# Designing a nanobody against ribosomal protein uL14c

The target is large ribosomal subunit protein uL14c: MIQPQTHLNVADNSGARELMCIRILGASNRRYAYIGDIVVAVIKQAVPNTNLERSEVIRAVIVRTCKELKRSNGIIIQYDDNAAVVIDQEGNPKGTRIFCAIARELRQLNFTKIVSLAPEVL

The starting nanobody, numbered sequentially rather than by an antibody scheme: AVQLQASGGGFVQPGGSLRLSCAASGFTISTYNMGWFRQAPGKEREFVSAIIWSVDLDYYADSVKGRFTISRDNSKNTVYLQMNSLRAEDTATYYCAAAKKDFLGDEEKYDYWGQGTQVTVSS

Predicted complex (target, then binder):
Amino acid sequence: MIQPQTHLNVADNSGARELMCIRILGASNRRYAYIGDIVVAVIKQAVPNTNLERSEVIRAVIVRTCKELKRSNGIIIQYDDNAAVVIDQEGNPKGTRIFCAIARELRQLNFTKIVSLAPEVL
Amino acid sequence: AVQLQASGGGFVQPGGSLRLSCAASGFTISTYNMGWFRQAPGKEREFVSAIIWSVDLDYYADSVKGRFTISRDNSKNTVYLQMNSLRAEDTATYYCAAAKKDFLGDEEKYDYWGQGTQVTVSS
Repeated sequence: MIQPQTHLNVADNSGARELMCIRILGASNRRYAYIGDIVVAVIKQAVPNTNLERSEVIRAVIVRTCKELKRSNGIIIQYDDNAAVVIDQEGNPKGTRIFCAIARELRQLNFTKIVSLAPEVL
Repeated sequence: AVQLQASGGGFVQPGGSLRLSCAASGFTISTYNMGWFRQAPGKEREFVSAIIWSVDLDYYADSVKGRFTISRDNSKNTVYLQMNSLRAEDTATYYCAAAKKDFLGDEEKYDYWGQGTQVTVSS
């Protein structure tokens, strides 16, 4: 379950490697973030010589989760990690590549730019 | 010149309350990430709480969550830390700090620091 204090892998080449969720945007009463939710996070690890730094506060969208996802056709999808893509205030990805698979639901949730950068959409 | 003036410290019994103030001059707090840190003798300075302006977020270290409340008064250019249910381990010098960029928790990234105010929680 993704909640405040949960660490997230970064699924893009933005320069961030690991995030810690600090707030889930949208509703003040939400305990958990799911695929397509936007979180406020702090960067816990970053690649040197990039525009993103450790301790910087950023926005990110959840693209994978360890939580089982039951689809309408009865198939259950479960990813190996909790991962996010770093976005700007307008919802555009800061990176140019996305690593590994991301959830198909992101297309339905209007993250078409992110989906277009992914090598695999499950 | 930029200055941060922390005040409101003192002696208090366990379970008591204190309200710290941090008055800023030379800049307006509305465009800065304002935060509180503390340092007990012999320990490293640690993060306590911050307001992050870009996302309108109050954030707290786990050790103080539920007991401390950060707030601000833009008309007085002042940030507050309301400390309730104080414990002996809260004894420390409390520092307010300001960062121009959206940084959280990393003391090396804060641009301006106050001189600190002593809080002592003792029977």

All structures and binding effects here come from computation, not measurement.

## The CDR3 and CDR2 contacts

Problem: Evaluate the effect of F103K with L104Y on the binder's predicted affinity.

Solution: Predicted affinity decreases sharply. In the starting design, our first baseline, CDR3's Phe103 rests against target Glu53, Ser55 and Glu56, while binder Leu104 forms a backbone-to-backbone hydrogen bond with that serine. The mutant cannot be placed reliably, and neither mutation can be blamed alone.

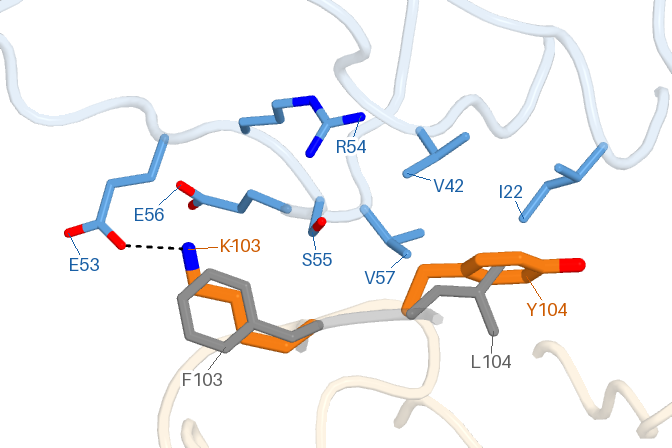
F103K and L104Y near target Ile22, Val42 and Glu53 to Val57, with old side chains gray, new ones orange and target residues blue. In every panel, a dashed line is a polar contact in that particular model; only those that persist from model to model count as bonds in the text.

Problem: What does D56Y do to predicted affinity?

Solution: Nothing meaningful; computed affinity holds steady. CDR2's Asp56 only grazes target Arg23. Tyrosine makes a hydrogen bond to that arginine through its backbone, with no evident benefit, so aspartate stays.

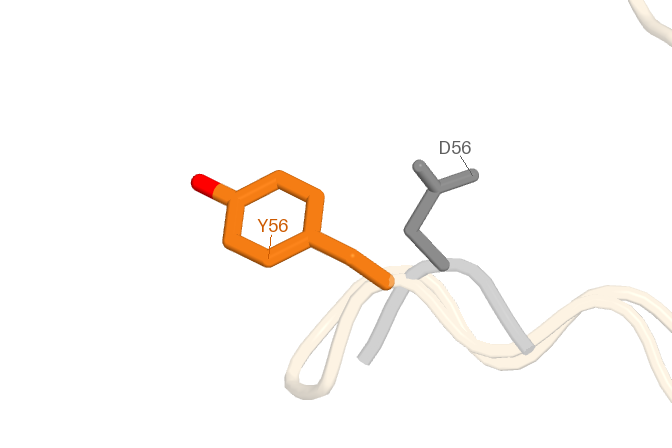
D56Y, with no target residue close enough to draw.

Problem: True or false: L57F weakens predicted binding.

Solution: True, modelled binding becomes weaker. CDR2's Leu57 nestles against target Ile22 and Arg23, whereas the mutant has no dependable pose. A rigid ring may fit here less well than leucine.

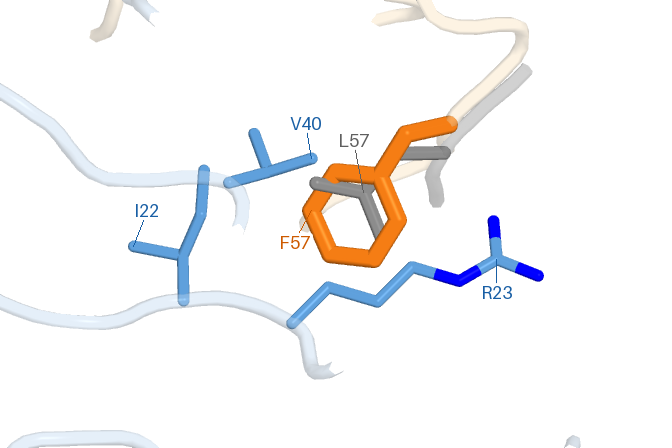
L57F beside target Ile22, Arg23 and Val40.

Problem: Evaluate the effect of F103Y on predicted affinity.

Solution: No discernible effect is predicted. The CDR3 ring still lies against target Glu53 and Glu56, gaining a hydrogen bond to Glu53 but losing its packing with Ser55. These changes may cancel, and the baseline stands.

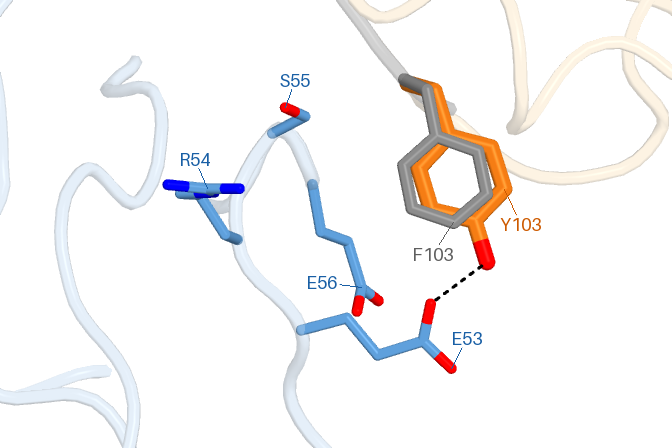
F103Y alongside target Glu53 to Glu56.

Problem: What does L104Q do to predicted affinity?

Solution: It lowers computed affinity. Binder Leu104 pairs its backbone with that of target Ser55, while the mutant's placement is uncertain. Glutamine has the same backbone groups, which suggests that leucine's nonpolar side chain matters too.

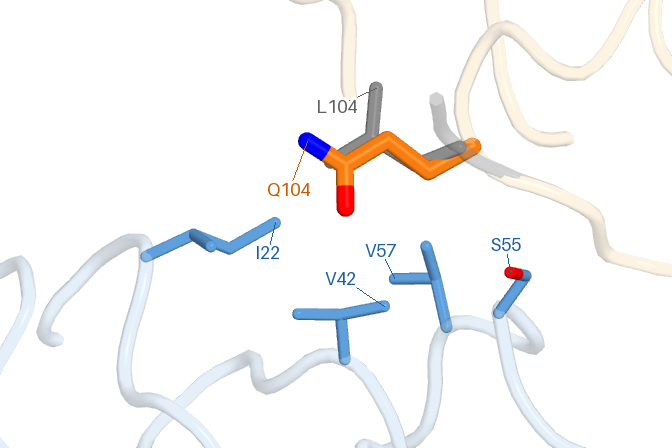
L104Q near target Ile22, Val42, Ser55 and Val57.

## CDR2 and neighbouring CDR1

Problem: True or false: I52F weakens predicted binding.

Solution: False, modelled binding becomes much stronger, and this mutant becomes the baseline. Both side chains contact target Val57, but the larger ring may cover it better. The rest of CDR2 adjusts too: binder Ser54 gains a backbone hydrogen bond to target Gln89, and binder Val55 gains packing against target Val57 and Ile58, although binder Leu57 loses touch with target Ile22.

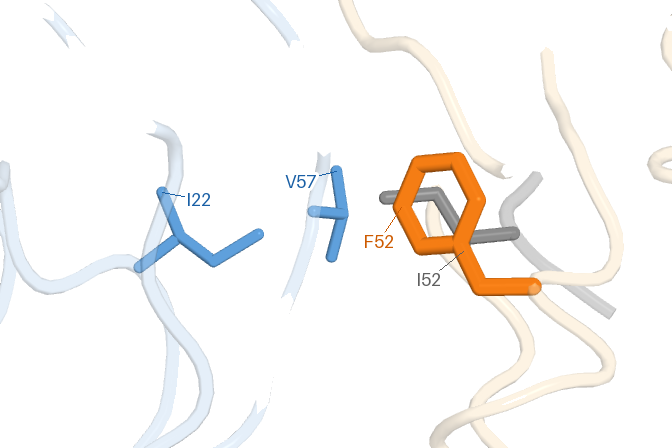
I52F beside target Ile22 and Val57.

Problem: Evaluate the effect of D58T on predicted affinity.

Solution: Predicted affinity decreases. Aspartate and threonine at this CDR2 position both merely brush target Arg23, so the contacts do not explain the loss. Longer-range attraction between aspartate and arginine is one possibility.

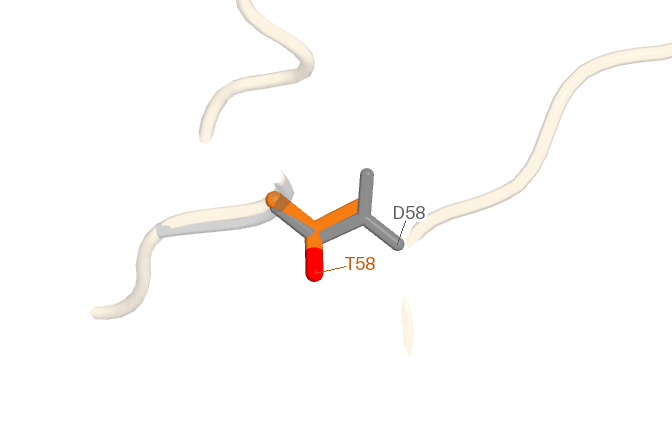
D58T, with no target residue within drawing range.

Problem: What does N33T do to predicted affinity?

Solution: Computed affinity hardly moves, and the mutation is not kept. Neither CDR1 residue touches the target consistently. Elsewhere, binder Asp58 gains a backbone hydrogen bond to target Arg23, while binder Lys109 loses its bond to the backbone of target Arg54, perhaps an even trade.

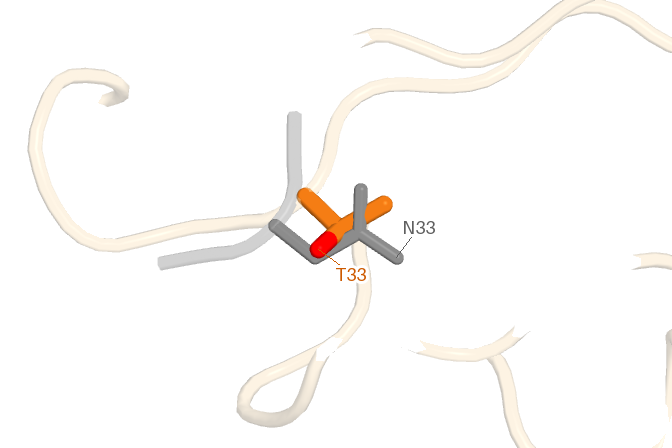
N33T, with no target residue near enough to show.

Problem: True or false: V55I weakens predicted binding.

Solution: True, weaker binding is predicted. CDR2's Val55 fits among target Val40, Val57, Ile58 and Arg59, and its backbone hydrogen-bonds to that arginine. Isoleucine keeps only the packing with Val40 and Arg59. Binder Asp58 gains a backbone bond to target Arg23, but the extra carbon seems too much for an already snug site.

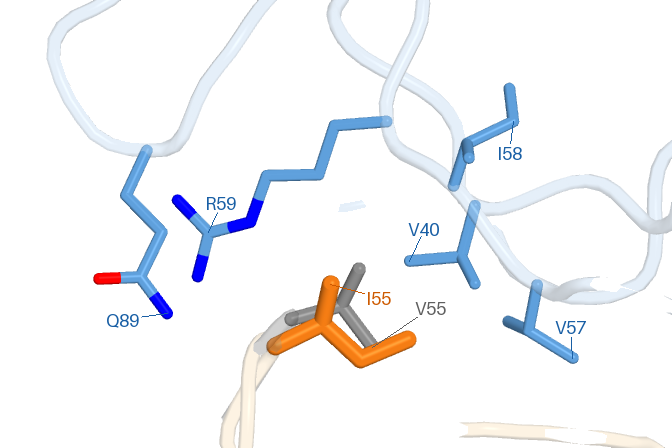
V55I among target Val40, Val57, Ile58, Arg59 and Gln89.

## The target's strands and Gln89 loop

Problem: Evaluate the effect of L104Y alone on predicted affinity.

Solution: Predicted affinity decreases. In this baseline, binder Leu104 sits on target Ile22 and Val42. Tyrosine keeps those contacts and the backbone bond to target Ser55, and also reaches target Met20. Lost contacts therefore cannot explain the result; this nonpolar patch may prefer leucine's shape to a ring with a polar tip.

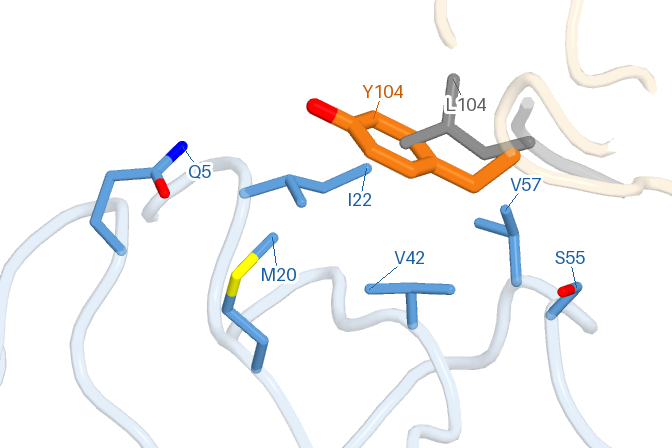
L104Y near target Met20, Ile22, Val42 and Ser55.

Problem: What do F52V and L57T together do to predicted affinity?

Solution: They greatly lower computed affinity. In the baseline, binder Phe52 covers target Val57, and binder Leu57 leans on target Arg23 and Val40. No trustworthy pose emerges for the mutant. Shrinking both side chains probably removes nonpolar packing, though their separate shares are unknown.

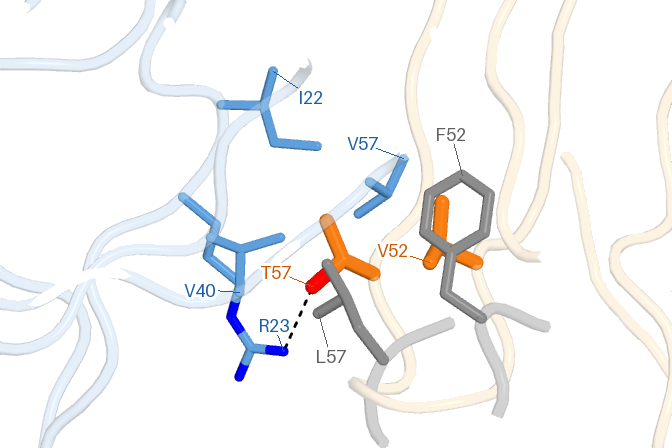
F52V and L57T near target Ile22, Arg23, Val40 and Val57.

Problem: True or false: L57N with D102K weakens predicted binding.

Solution: True, modelled binding becomes far weaker. Binder Leu57 meets target Arg23 and Val40, while CDR3's Asp102 pairs backbones with target Val57. The mutant's binding geometry is unresolved. Making a packing residue polar, reversing a charge, or both could be responsible.

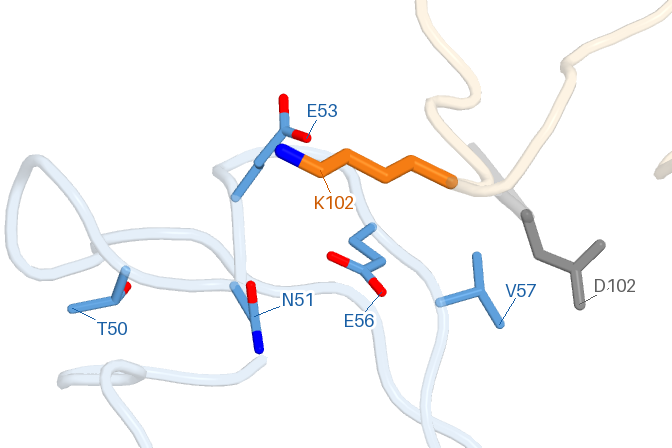
D102K, with the mutant laid onto the baseline's pose, near target Asn51, Glu53, Glu56 and Val57.

Problem: Evaluate the effect of N33T with S54I on predicted affinity.

Solution: Predicted affinity increases, and both mutations join the baseline. Binder Thr33 makes no lasting target contact, and CDR2's Ile54 retains serine's backbone hydrogen bond to target Gln89. The bonds at binder Asp58 and Lys109 change just as with N33T alone. Since that mutant was neutral, S54I likely supplies the gain, though the contacts do not show how.

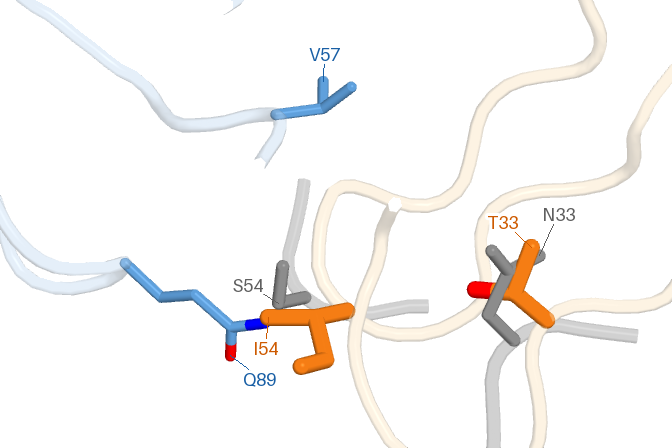
S54I and N33T, shown with target Val57 and Gln89.

## CDR3 along target Glu53 to Glu56

Problem: What does F103I do to predicted affinity?

Solution: It raises computed affinity and is carried forward. Isoleucine keeps the packing with target Ser55 and Glu56 but gives up Glu53. Binder Lys109 now settles against that glutamate and regains its hydrogen bond to the backbone of target Arg54. Removing the ring may make room for lysine, a more natural partner for an acidic residue.

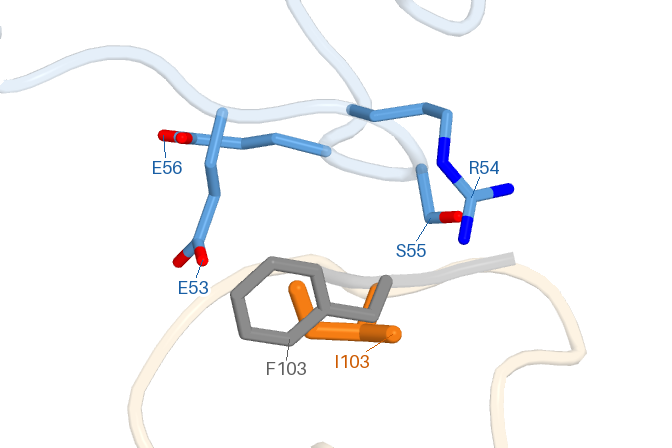
F103I alongside target Glu53 to Glu56.

Problem: True or false: K109E weakens predicted binding.

Solution: True, much weaker binding is expected. Binder Lys109 lies against target Glu53 and bonds to the backbone of target Arg54. Glutamate loses both contacts and puts a negative charge near Glu53, making repulsion a likely cause.

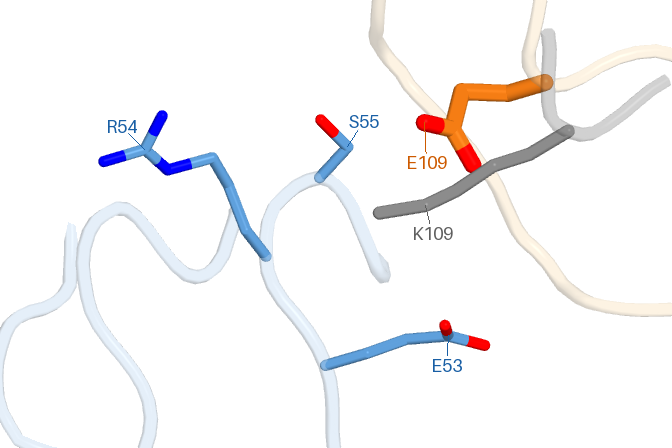
K109E beside target Glu53, Arg54 and Ser55.

Problem: Evaluate the effect of L104Y with D106G on predicted affinity.

Solution: Predicted affinity falls steeply. Tyrosine preserves leucine's contacts with target Ile22, Val42 and Ser55, but glycine loses aspartate's hydrogen bond and packing with Ser55. Binder Lys101 and Ile103 also stop packing against target Glu56, as does binder Lys109 against target Glu53. L104Y alone costs less on an earlier baseline, so flexible glycine may add to the damage by loosening CDR3, though D106G is never tested alone.

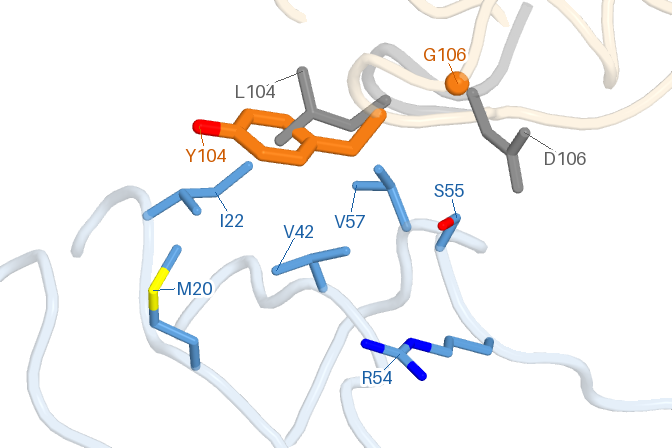
L104Y and D106G near target Ile22, Val42, Arg54 and Ser55.

## The whole interface

The best design carries N33T, I52F, S54I and F103I, and is predicted to bind far more strongly than the starting nanobody.

Its sequence: AVQLQASGGGFVQPGGSLRLSCAASGFTISTYTMGWFRQAPGKEREFVSAIFWIVDLDYYADSVKGRFTISRDNSKNTVYLQMNSLRAEDTATYYCAAAKKDILGDEEKYDYWGQGTQVTVSS

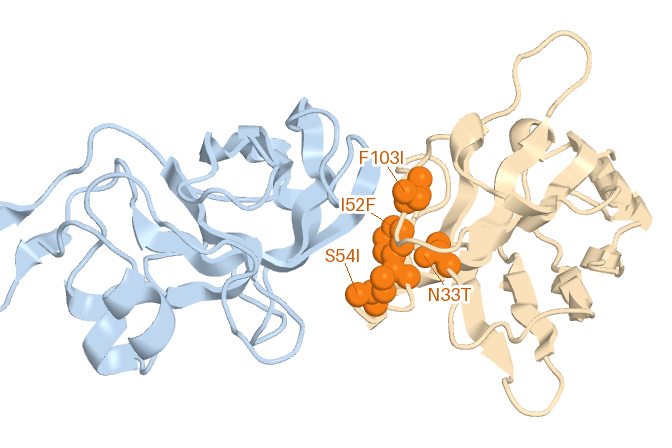
The final complex, with the target pale blue, the binder pale orange and side chains that differ from the start as orange spheres.

In CDR2, the predictions favor closely fitted nonpolar side chains against the target's strands: Phe52 on target Val57, compact Val55 among target Val40, Val57 and Ile58, and Leu57 against target Arg23 and Val40. They also favor binder Ile54, tested only alongside Thr33, and Asp58, for less clear reasons.

In CDR3, the favored design pairs the backbones of Asp102 and Leu104 with target Val57 and Ser55. It has aliphatic side chains at 103 and 104, Asp106 bonding to target Ser55, and positive charge facing the target's acidic residues: Lys109 meets target Glu53, and Lys101, never mutated, forms salt bridges with target Glu53 and Glu56.

The predictions argue against negative charge at binder position 109, extra bulk at 55 or 57, and glutamine or tyrosine at 104. They also disfavor shrinking 52 and 57 together and, on the evidence of double mutants only, lysine at 102 or 103, asparagine at 57 and glycine at 106. Overall, they favor matching shape and charge over simply adding contacts.